# Tuning a minibinder for an Acinetobacter GrpB family protein

The target is a GrpB family protein from Acinetobacter.

Target sequence: MVFLEPEQYQQRCAQLFNSYQKDISTLLPFAKIEHIGSSAIPNAISKGDLDIYIEVKPDQFKFAIERLKTLNFIEKQNTLRTHELCMLESLNNDDVAFQIVVTDSIFTFFLTFKNKLISSPKLVNEYNELKLQCSHLDPDQYRTIKSDFINRVLN

Starting binder sequence: MSRRKRREKVERFLASLSPEDRELAEEWLRENPDDMNPEVVVIFLLILVFPGGGSSPFVDSLLDIL

Structure prediction before any mutation:
């Protein structure tokens, strides 16, 4: 796994987010749209992908999914899919994913995690070190270590 | 977050699962009844209870966003 320094990718992700935010707002004027993931966290290293959080009410969920597919996105396979979470991936060769979330669902934790890391450069440094030192370990070990960090941040 | 809101979030997640997955998750929760942060509970359930173990695409999809 190759990690990029923030200078290598975050400006591109911010510009791409602004472009998609405009398109999403046009399709879904009622949605709450947020930049999430490592690309939204200053000083975070990352593979360079962009995650966009799109929060809607329960009765808007199916409509939102179908409207967002018109941006050349498809439902990402082999992911957690519930009545309150749907992940779409871009076919535009730009490494963008949408996280469609229902209001007040458990999946609002994507915002909680981002906000806690933004407020703590120490936690960002810890996460970067974790990625660099542990991403080459056995996948089960890396997943456990990553989960423990995430749980500590969310708790 | 209040205990009531935590419980509501966990119940909404459980309701979103298949009957088989829900039964496994509920069995785990009966054996681990402490009030945990709902987001932590979901991550532990995905890692510990559901099949796929160390290469579960479901866990990976959540962890890759974080």
């Amino acid at each position: 796994m190759v990690f990029l320094e923030p200078e290598q990718y975050q400006q591109r992700c911010a510009q791409l987010f602004n472009s998609y935010q405009k398109d999403i707002s046009t399709l879904l004027p009622f949605a709450k749209i947020e930049h999430i993931g490592s690309s939204a966290i200053p000083n975070a290293i990352s593979k360079g992908d962009l995650d966009i959080y799109i929060e809607v009410k329960p009765d808007q969920f199916k409509f939102a999914i179908e409207r967002l597919k018109t941006l050349n996105f498809i439902e990402k396979q082999n992911t957690l899919r519930t009545h309150e979470l749907c992940m779409l991936e871009s076919l535009n060769n730009d490494d963008v994913a949408f996280q469609i979330v229902v209001t007040d669902s458990i999946f609002t934790f994507f915002l909680t995690f981002k906000n806690k890391l933004i407020s703590s450069p120490k936690l960002v440094n810890e996460y970067n070190e974790l990625k660099l030192q542990c991403s080459h370990l056995d996948p089960d070990q890396y997943r456990t270590i990553k989960s423990d960090f995430i749980n500590r941040v969310l708790n | 977050m209040s205990r009531r809101k935590r419980r509501e979030k966990v119940e909404r997640f459980l309701a979103s699962l298949s009957p088989e997955d829900r039964e496994l998750a509920e069995e785990w929760l009966r054996e681990n009844p402490d009030d945990m942060n709902p987001e932590v509970v979901v991550i532990f359930l995905l890692i510990l209870v559901f099949p796929g173990g160390g290469s579960s695409p479901f866990v990976d999809s959540l962890l890759d966003i974080l």

Every structure and outcome here is a computed prediction, not a laboratory measurement.

## 1. R12N and F58S

Should we expect R12N with F58S to leave predicted binding intact, or change it? They leave it intact, and the starting design remains the current lead.

In the binder's first helix, Arg12 forms a salt bridge with target Glu84 and hydrogen bonds to the target backbone at Thr103 and Asp104. Asparagine only grazes Glu84. In the fourth helix, Phe58 lies against target Asn78, Thr79 and Leu80, while serine keeps just Leu80. The contacts do not explain why these losses are tolerated.

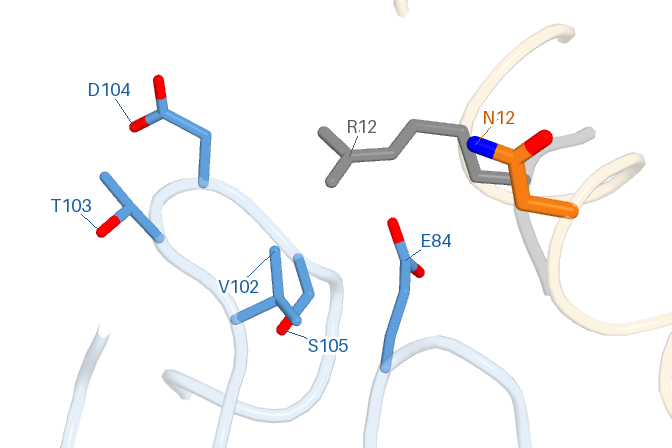
R12N, with the old side chain in gray, the new one in orange, and target residues including Glu84, Thr103 and Asp104 in blue. Each close-up shows one of several predicted models, with close polar atoms joined by dashes; only those that persist from model to model count as bonds in the text.

## 2. E39D

What is the predicted binding outcome of E39D? No meaningful shift, so the swap is set aside.

Glu39, in the binder's third helix, rests against target Phe109, and so does aspartate. Shortening the side chain still leaves a negative charge beside an aromatic ring.

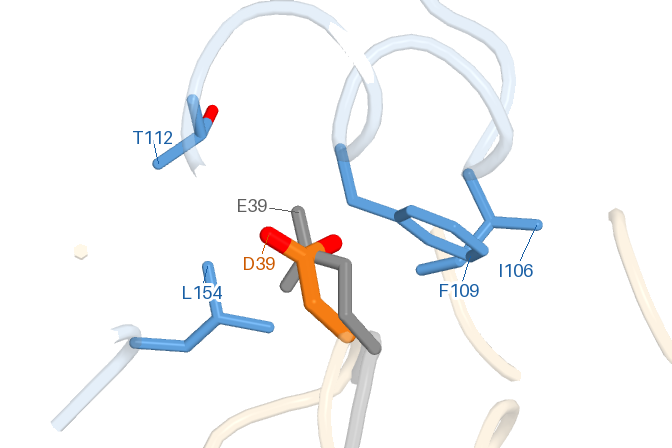
E39D beside target Ile106, Phe109 and Leu154.

## 3. F13I and D64L

What do F13I and D64L do to predicted affinity? They lower it, and both are dropped.

Binder Phe13, in the first helix, meets target Phe107, while binder Asp64, in the fourth, skims target Lys47, Asp51 and Lys146. The variant cannot be placed reliably on the target, so its contacts are unknown. Losing an aromatic partner or a charge near lysines could each be responsible.

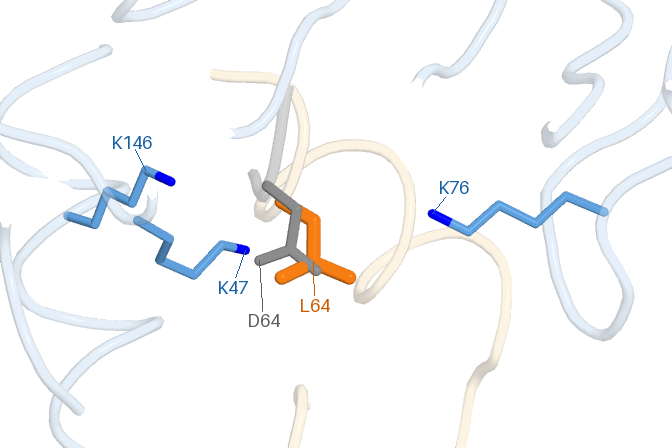
D64L with target Lys47, Lys76 and Lys146.

## 4. V59I

Does V59I weaken the modelled interaction? No, it is essentially unaffected, and valine stays.

Either side chain at this position in the binder's fourth helix leans on target Arg143. The extra carbon finds no new partner.

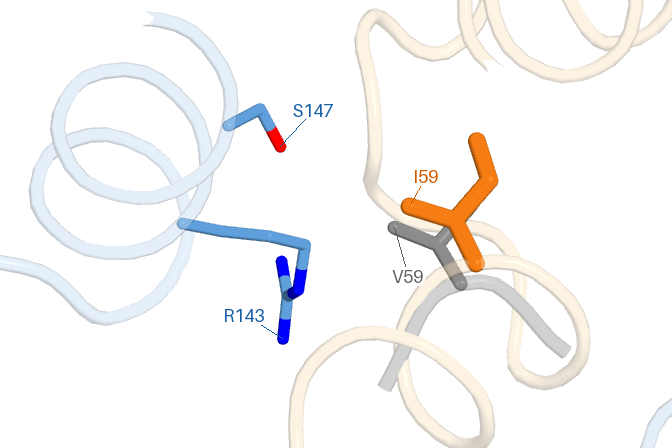
V59I near target Arg143 and Ser147.

## 5. P57G

What is the call on P57G: keep, cut or indifferent? Indifferent; predicted binding is flat, and the current lead stands.

Pro57, in the binder's fourth helix, sits against target Asn78, whereas glycine only brushes Asn78 and Thr79. Some first-helix contacts also slip, at no apparent cost.

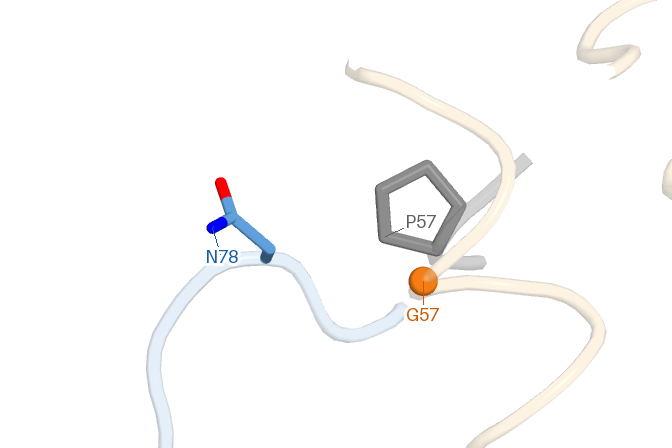
P57G next to target Asn78.

## 6. S16D

Should we expect S16D to preserve binding, or change it? The prediction is a change for the better, and this variant becomes the current lead.

Ser16, in the binder's first helix, touches Thr82 in a target loop. Aspartate keeps that contact and reaches target His83, hydrogen bonding to both its side chain and its backbone. A carboxylate extends farther than a hydroxyl and accepts hydrogen bonds well, which probably explains the gain.

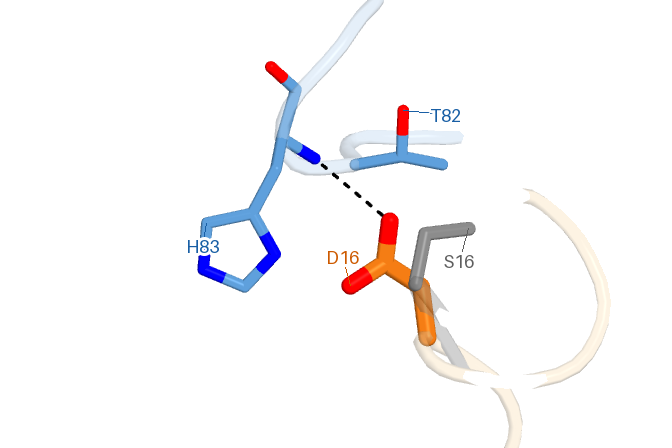
S16D beside target Thr82 and His83.

## 7. L46V and L62F

How does computed binding respond to L46V with L62F? It hardly shifts, and neither swap is kept.

In the binder's third helix, Leu46 contacts target Leu80, which valine scarcely reaches. In the fourth, Leu62 meets target Leu80 and Phe110, while phenylalanine meets Leu80 and Phe109. One side chain shrinks as the other grows, so their effects may offset each other.

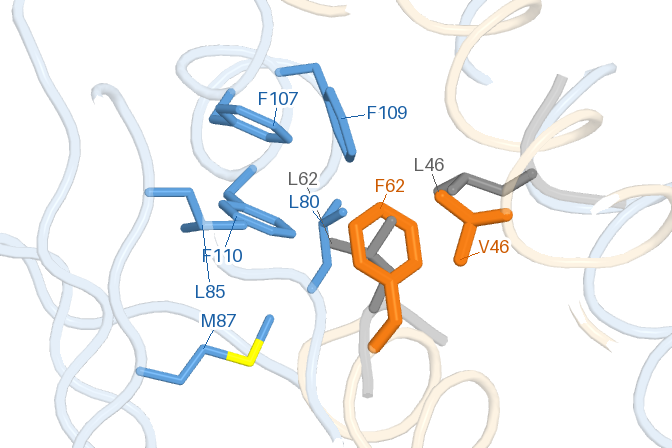
L46V and L62F among target Leu80, Phe109 and Phe110.

## 8. R12Y and F13W

What do R12Y and F13W do to expected affinity? They lower it sharply, and both are discarded.

Binder Arg12 pairs with target Glu84, and binder Phe13 nestles among target Leu80, Ile106 and Phe107. No dependable bound arrangement emerges for the variant. Tyrosine cannot form the salt bridge, but that loss is tolerated in the R12N variant. Crowding by the bulky new rings is therefore a plausible cause, though neither swap is isolated.

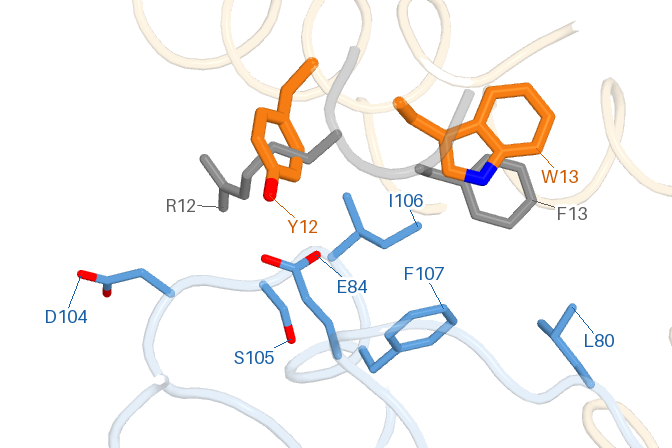
R12Y and F13W with target Leu80, Glu84, Ile106 and Phe107.

## 9. K9L

Does K9L weaken the predicted interaction? Yes, it does, so lysine stays.

Lys9, in the binder's first helix, lies along target Asp104 and Ile106. Leucine touches target Ser105 instead, and binder Phe13 loses its hold on target Leu80 and Phe107. In this design, lysine near an acidic residue may help seat the helix.

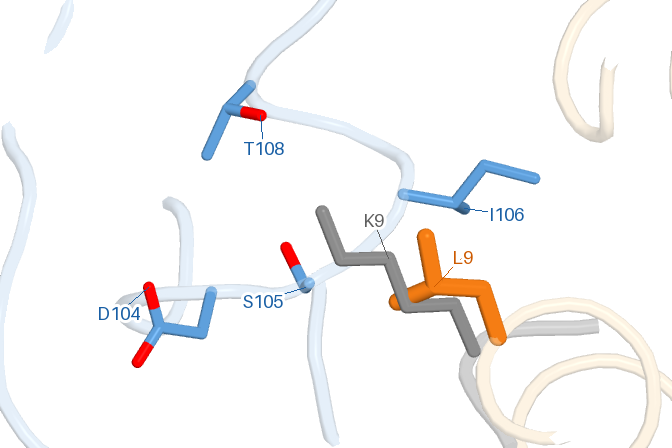
K9L near target Asp104, Ser105 and Ile106.

## 10. N37S

Is N37S one to keep, one to cut, or a matter of indifference? The last; modelled binding is flat, and the current lead is unchanged.

Asn37 sits in a binder loop at the fringe of target Leu154 and Asn155. Serine, also small and polar, makes equally faint contact.

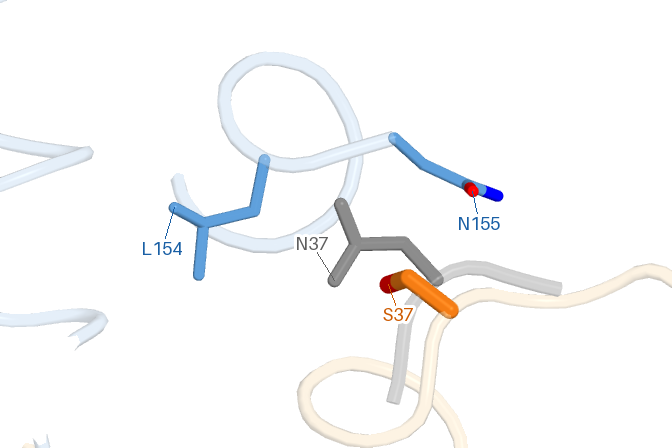
N37S beside target Leu154 and Asn155.

## 11. N37S and V59A

Should we expect N37S with V59A to leave binding intact, or change it? It is predicted to stay intact, and the pair is not adopted.

Binder Ser37 now hydrogen bonds to target Asn155, which the original asparagine only skims. Meanwhile, alanine at binder position 59 gives up valine's contact with target Arg143. The separate effects cannot be told apart here.

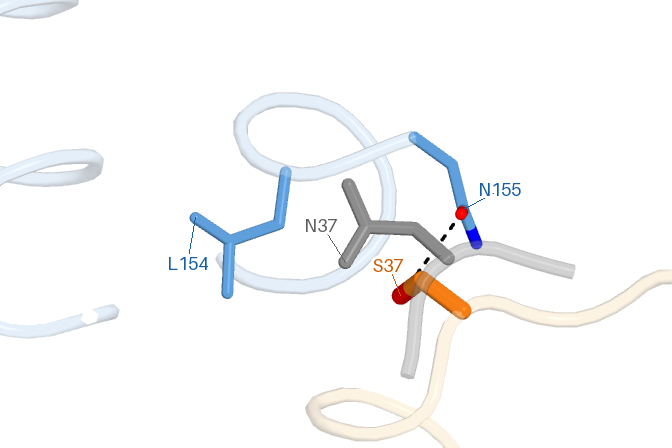
N37S in the paired variant, with target Leu154 and Asn155.

## 12. I47V and L62V

What is the predicted binding outcome of I47V with L62V? An improvement, and both swaps enter the current lead.

In the binder's third helix, Val47 retains isoleucine's contact with target Ser147. Binder Val62 keeps target Leu80 and Phe110 and adds Phe109. Elsewhere, binder Ile43 reaches Phe109 too, and binder Asp64 forms a salt bridge with target Lys146, although binder Phe44 and Phe58 lose some contact. Smaller hydrophobic side chains may let the helices settle differently, but the credit belongs to the pair.

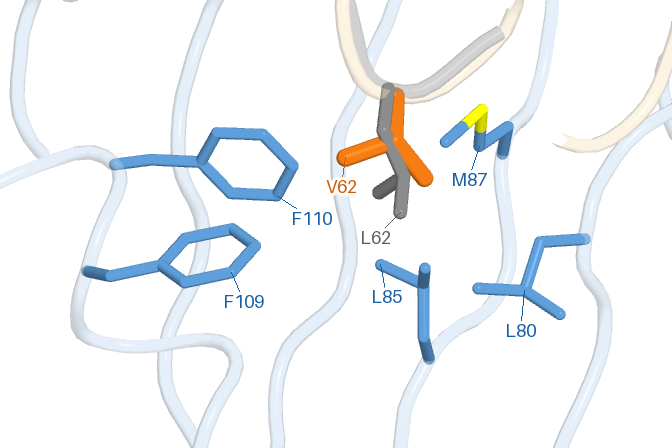
L62V among target Leu80, Phe109 and Phe110.

## 13. A15S and E39A

What do A15S and E39A do to computed affinity? They raise it, and both are carried forward.

Ala15, in the binder's first helix, has no lasting contact, while serine just reaches target His83. Binder Ala39 stays against target Phe109, and nearby binder Ile43 trades target Asn151 for Ser147 and Ile150. Removing a charge from a hydrophobic surface could help, and would fit the flat result for E39D, but serine may also contribute.

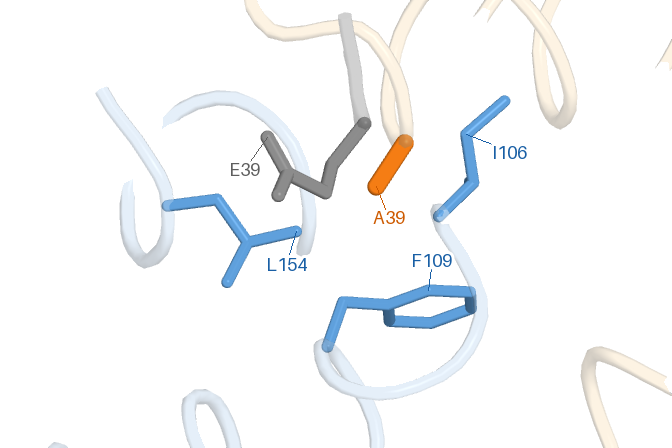
E39A beside target Ile106, Phe109 and Leu154.

## 14. V62A

Does V62A weaken the modelled interaction? Yes, and valine is retained.

Binder Val62 fits against target Leu80 and Phe110, whereas alanine makes only glancing contact with these and Met87. It probably leaves the hydrophobic patch underfilled, so trimming this position has a limit.

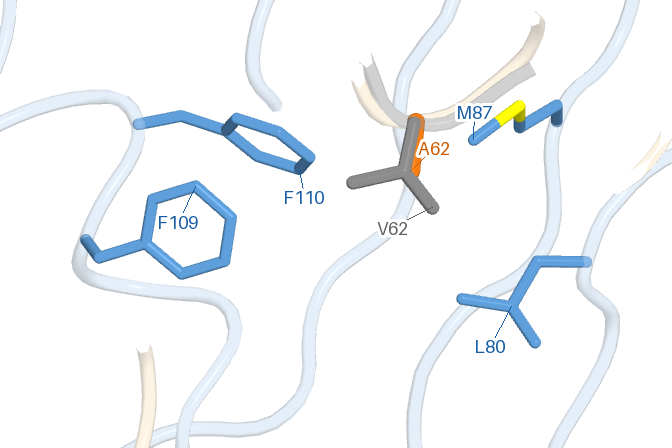
V62A with target Leu80, Met87 and Phe110.

## 15. R12K

What is the call on R12K: keep, cut or indifferent? Indifferent; predicted binding holds steady, and arginine stays.

Lysine at binder position 12 preserves the salt bridge to target Glu84 but loses the hydrogen bond to the backbone of target Asp104. As with R12N, arginine's particular contacts appear dispensable.

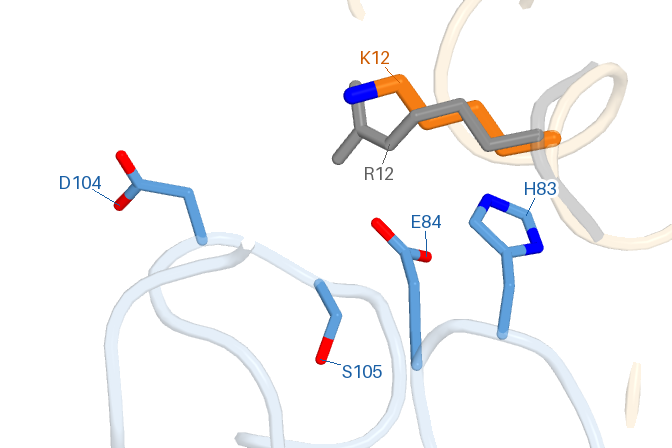
R12K near target Glu84 and Asp104.

## 16. V59A

Should we expect V59A alone to leave binding intact, or change it? Predicted binding changes for the better, making this variant the current lead.

Alanine largely withdraws from target Arg143, and the backbone of binder Gly54 loses its hydrogen bond to that residue. Binder Leu46, however, regains contact with target Leu80. These changes do not clearly explain the gain. The same swap is neutral alongside N37S in an earlier design, so its value seems to depend on the surrounding sequence.

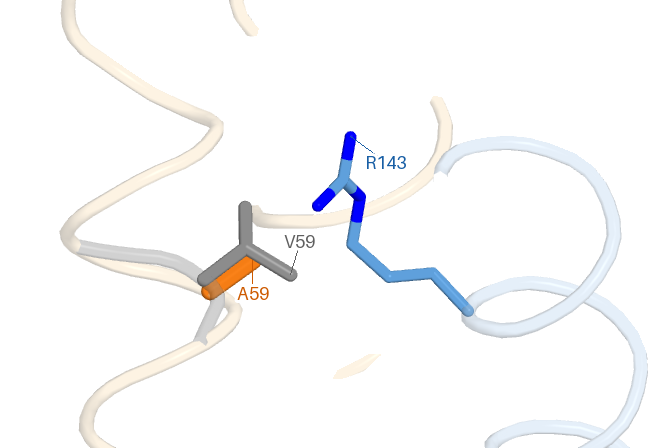
V59A next to target Arg143.

## 17. A39D and S56V

What happens to predicted binding with A39D and S56V? It falls, and both swaps are dropped.

Aspartate at binder position 39 keeps target Phe109 and adds Leu154, placing a charge between hydrophobic residues. In the binder's fourth helix, Ser56 hydrogen bonds to target Arg143, while valine lacks the hydroxyl and only grazes it. Either change could account for the loss.

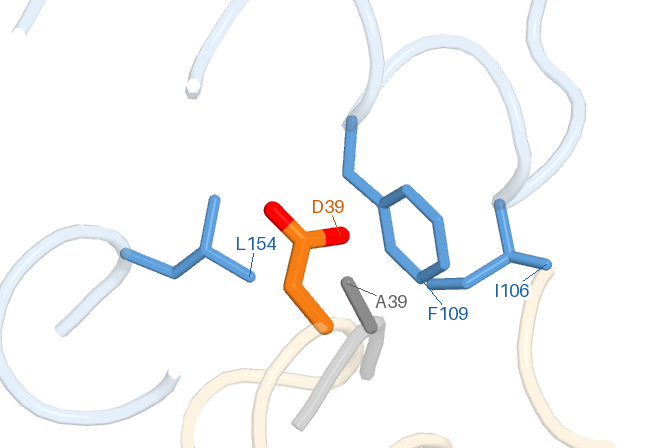
A39D beside target Ile106, Phe109 and Leu154.

## 18. K9L and I65V

What do K9L and I65V do to expected affinity? Nothing meaningful, so the current lead stands.

Leucine gives up binder Lys9's salt bridge to target Asp104, keeping Ile106 and adding Ser105. In the binder's fourth helix, Ile65 touches target Ile36, Met87, Gln99 and Phe110, while valine retains only Gln99 and Phe110. Binder Phe13 holds its contacts this time, which may be why K9L is tolerated here.

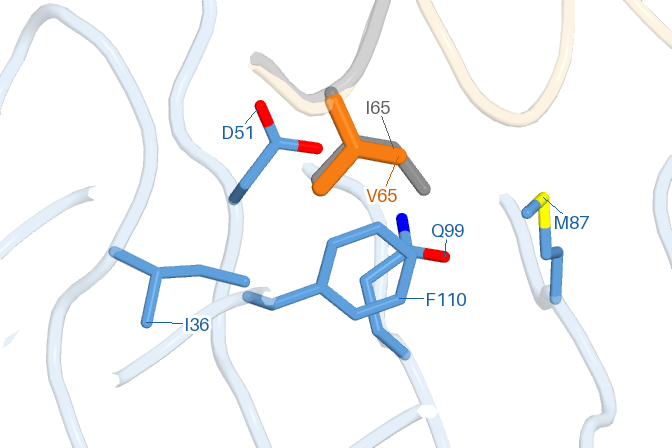
I65V among target Ile36, Met87, Gln99 and Phe110.

## 19. L46F

Does L46F weaken the computed interaction? Yes, so leucine stays.

Both side chains meet target Leu80, but with phenylalanine, binder Phe13 parts from target Phe107 and binder Leu66 loses its backbone hydrogen bond to target Ser38. The larger ring may nudge the binder out of position.

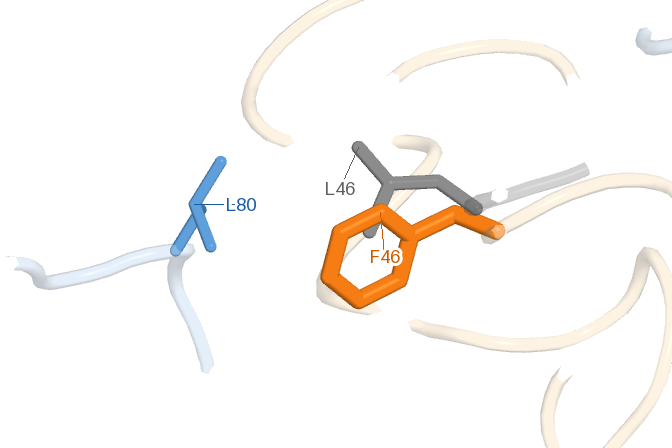
L46F against target Leu80.

## The resulting design

The best design is variant 16, which carries A15S, S16D, E39A, I47V, V59A and L62V. It is predicted to bind far better than the starting design, and its interface is modelled with confidence.

Final binder sequence: MSRRKRREKVERFLSDLSPEDRELAEEWLRENPDDMNPAVVVIFLLVLVFPGGGSSPFADSVLDIL

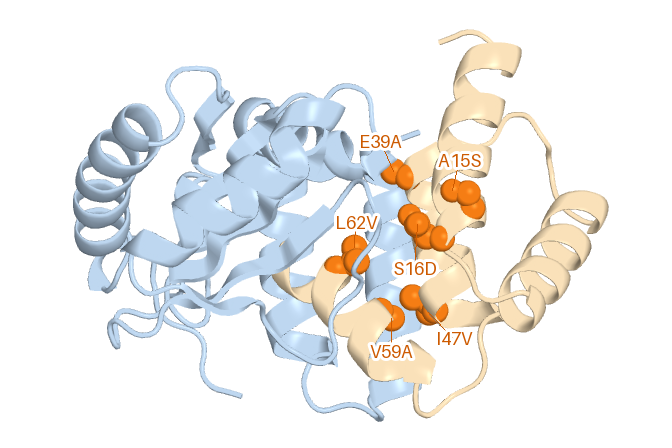
The whole final complex, with the target in pale blue, the binder in pale orange and side chains that differ from the start as orange spheres.

## What this target wants from a binder

The predictions favor a hydrophobic center covering target Leu80, Phe107, Phe109, Phe110 and Ile150, supplied by binder Phe13, Ile43, Leu46, Val62, Ile65 and Leu66. Size matters here: valine is favored over alanine at 62, and leucine over phenylalanine at 46. Phe13 is worth preserving, although both unfavorable variants that replace it also carry another swap.

Around that center, the clearest polar gain is binder Asp16 hydrogen bonding to target His83. Binder Lys9 and Arg12 pair with target Asp104 and Glu84, and binder Ser56 and Asp60 engage target Arg143. Position 12 tolerates lysine or asparagine in the variants tried, while the cost of replacing Lys9 depends on context.

The predictions also favor alanine at binder positions 39 and 59, the former together with Ser15 and the latter only in the later design. They suggest avoiding an acidic side chain against target Phe109, extra bulk at binder positions 12 and 13 together, and swaps that pull binder Phe13 away from target Phe107.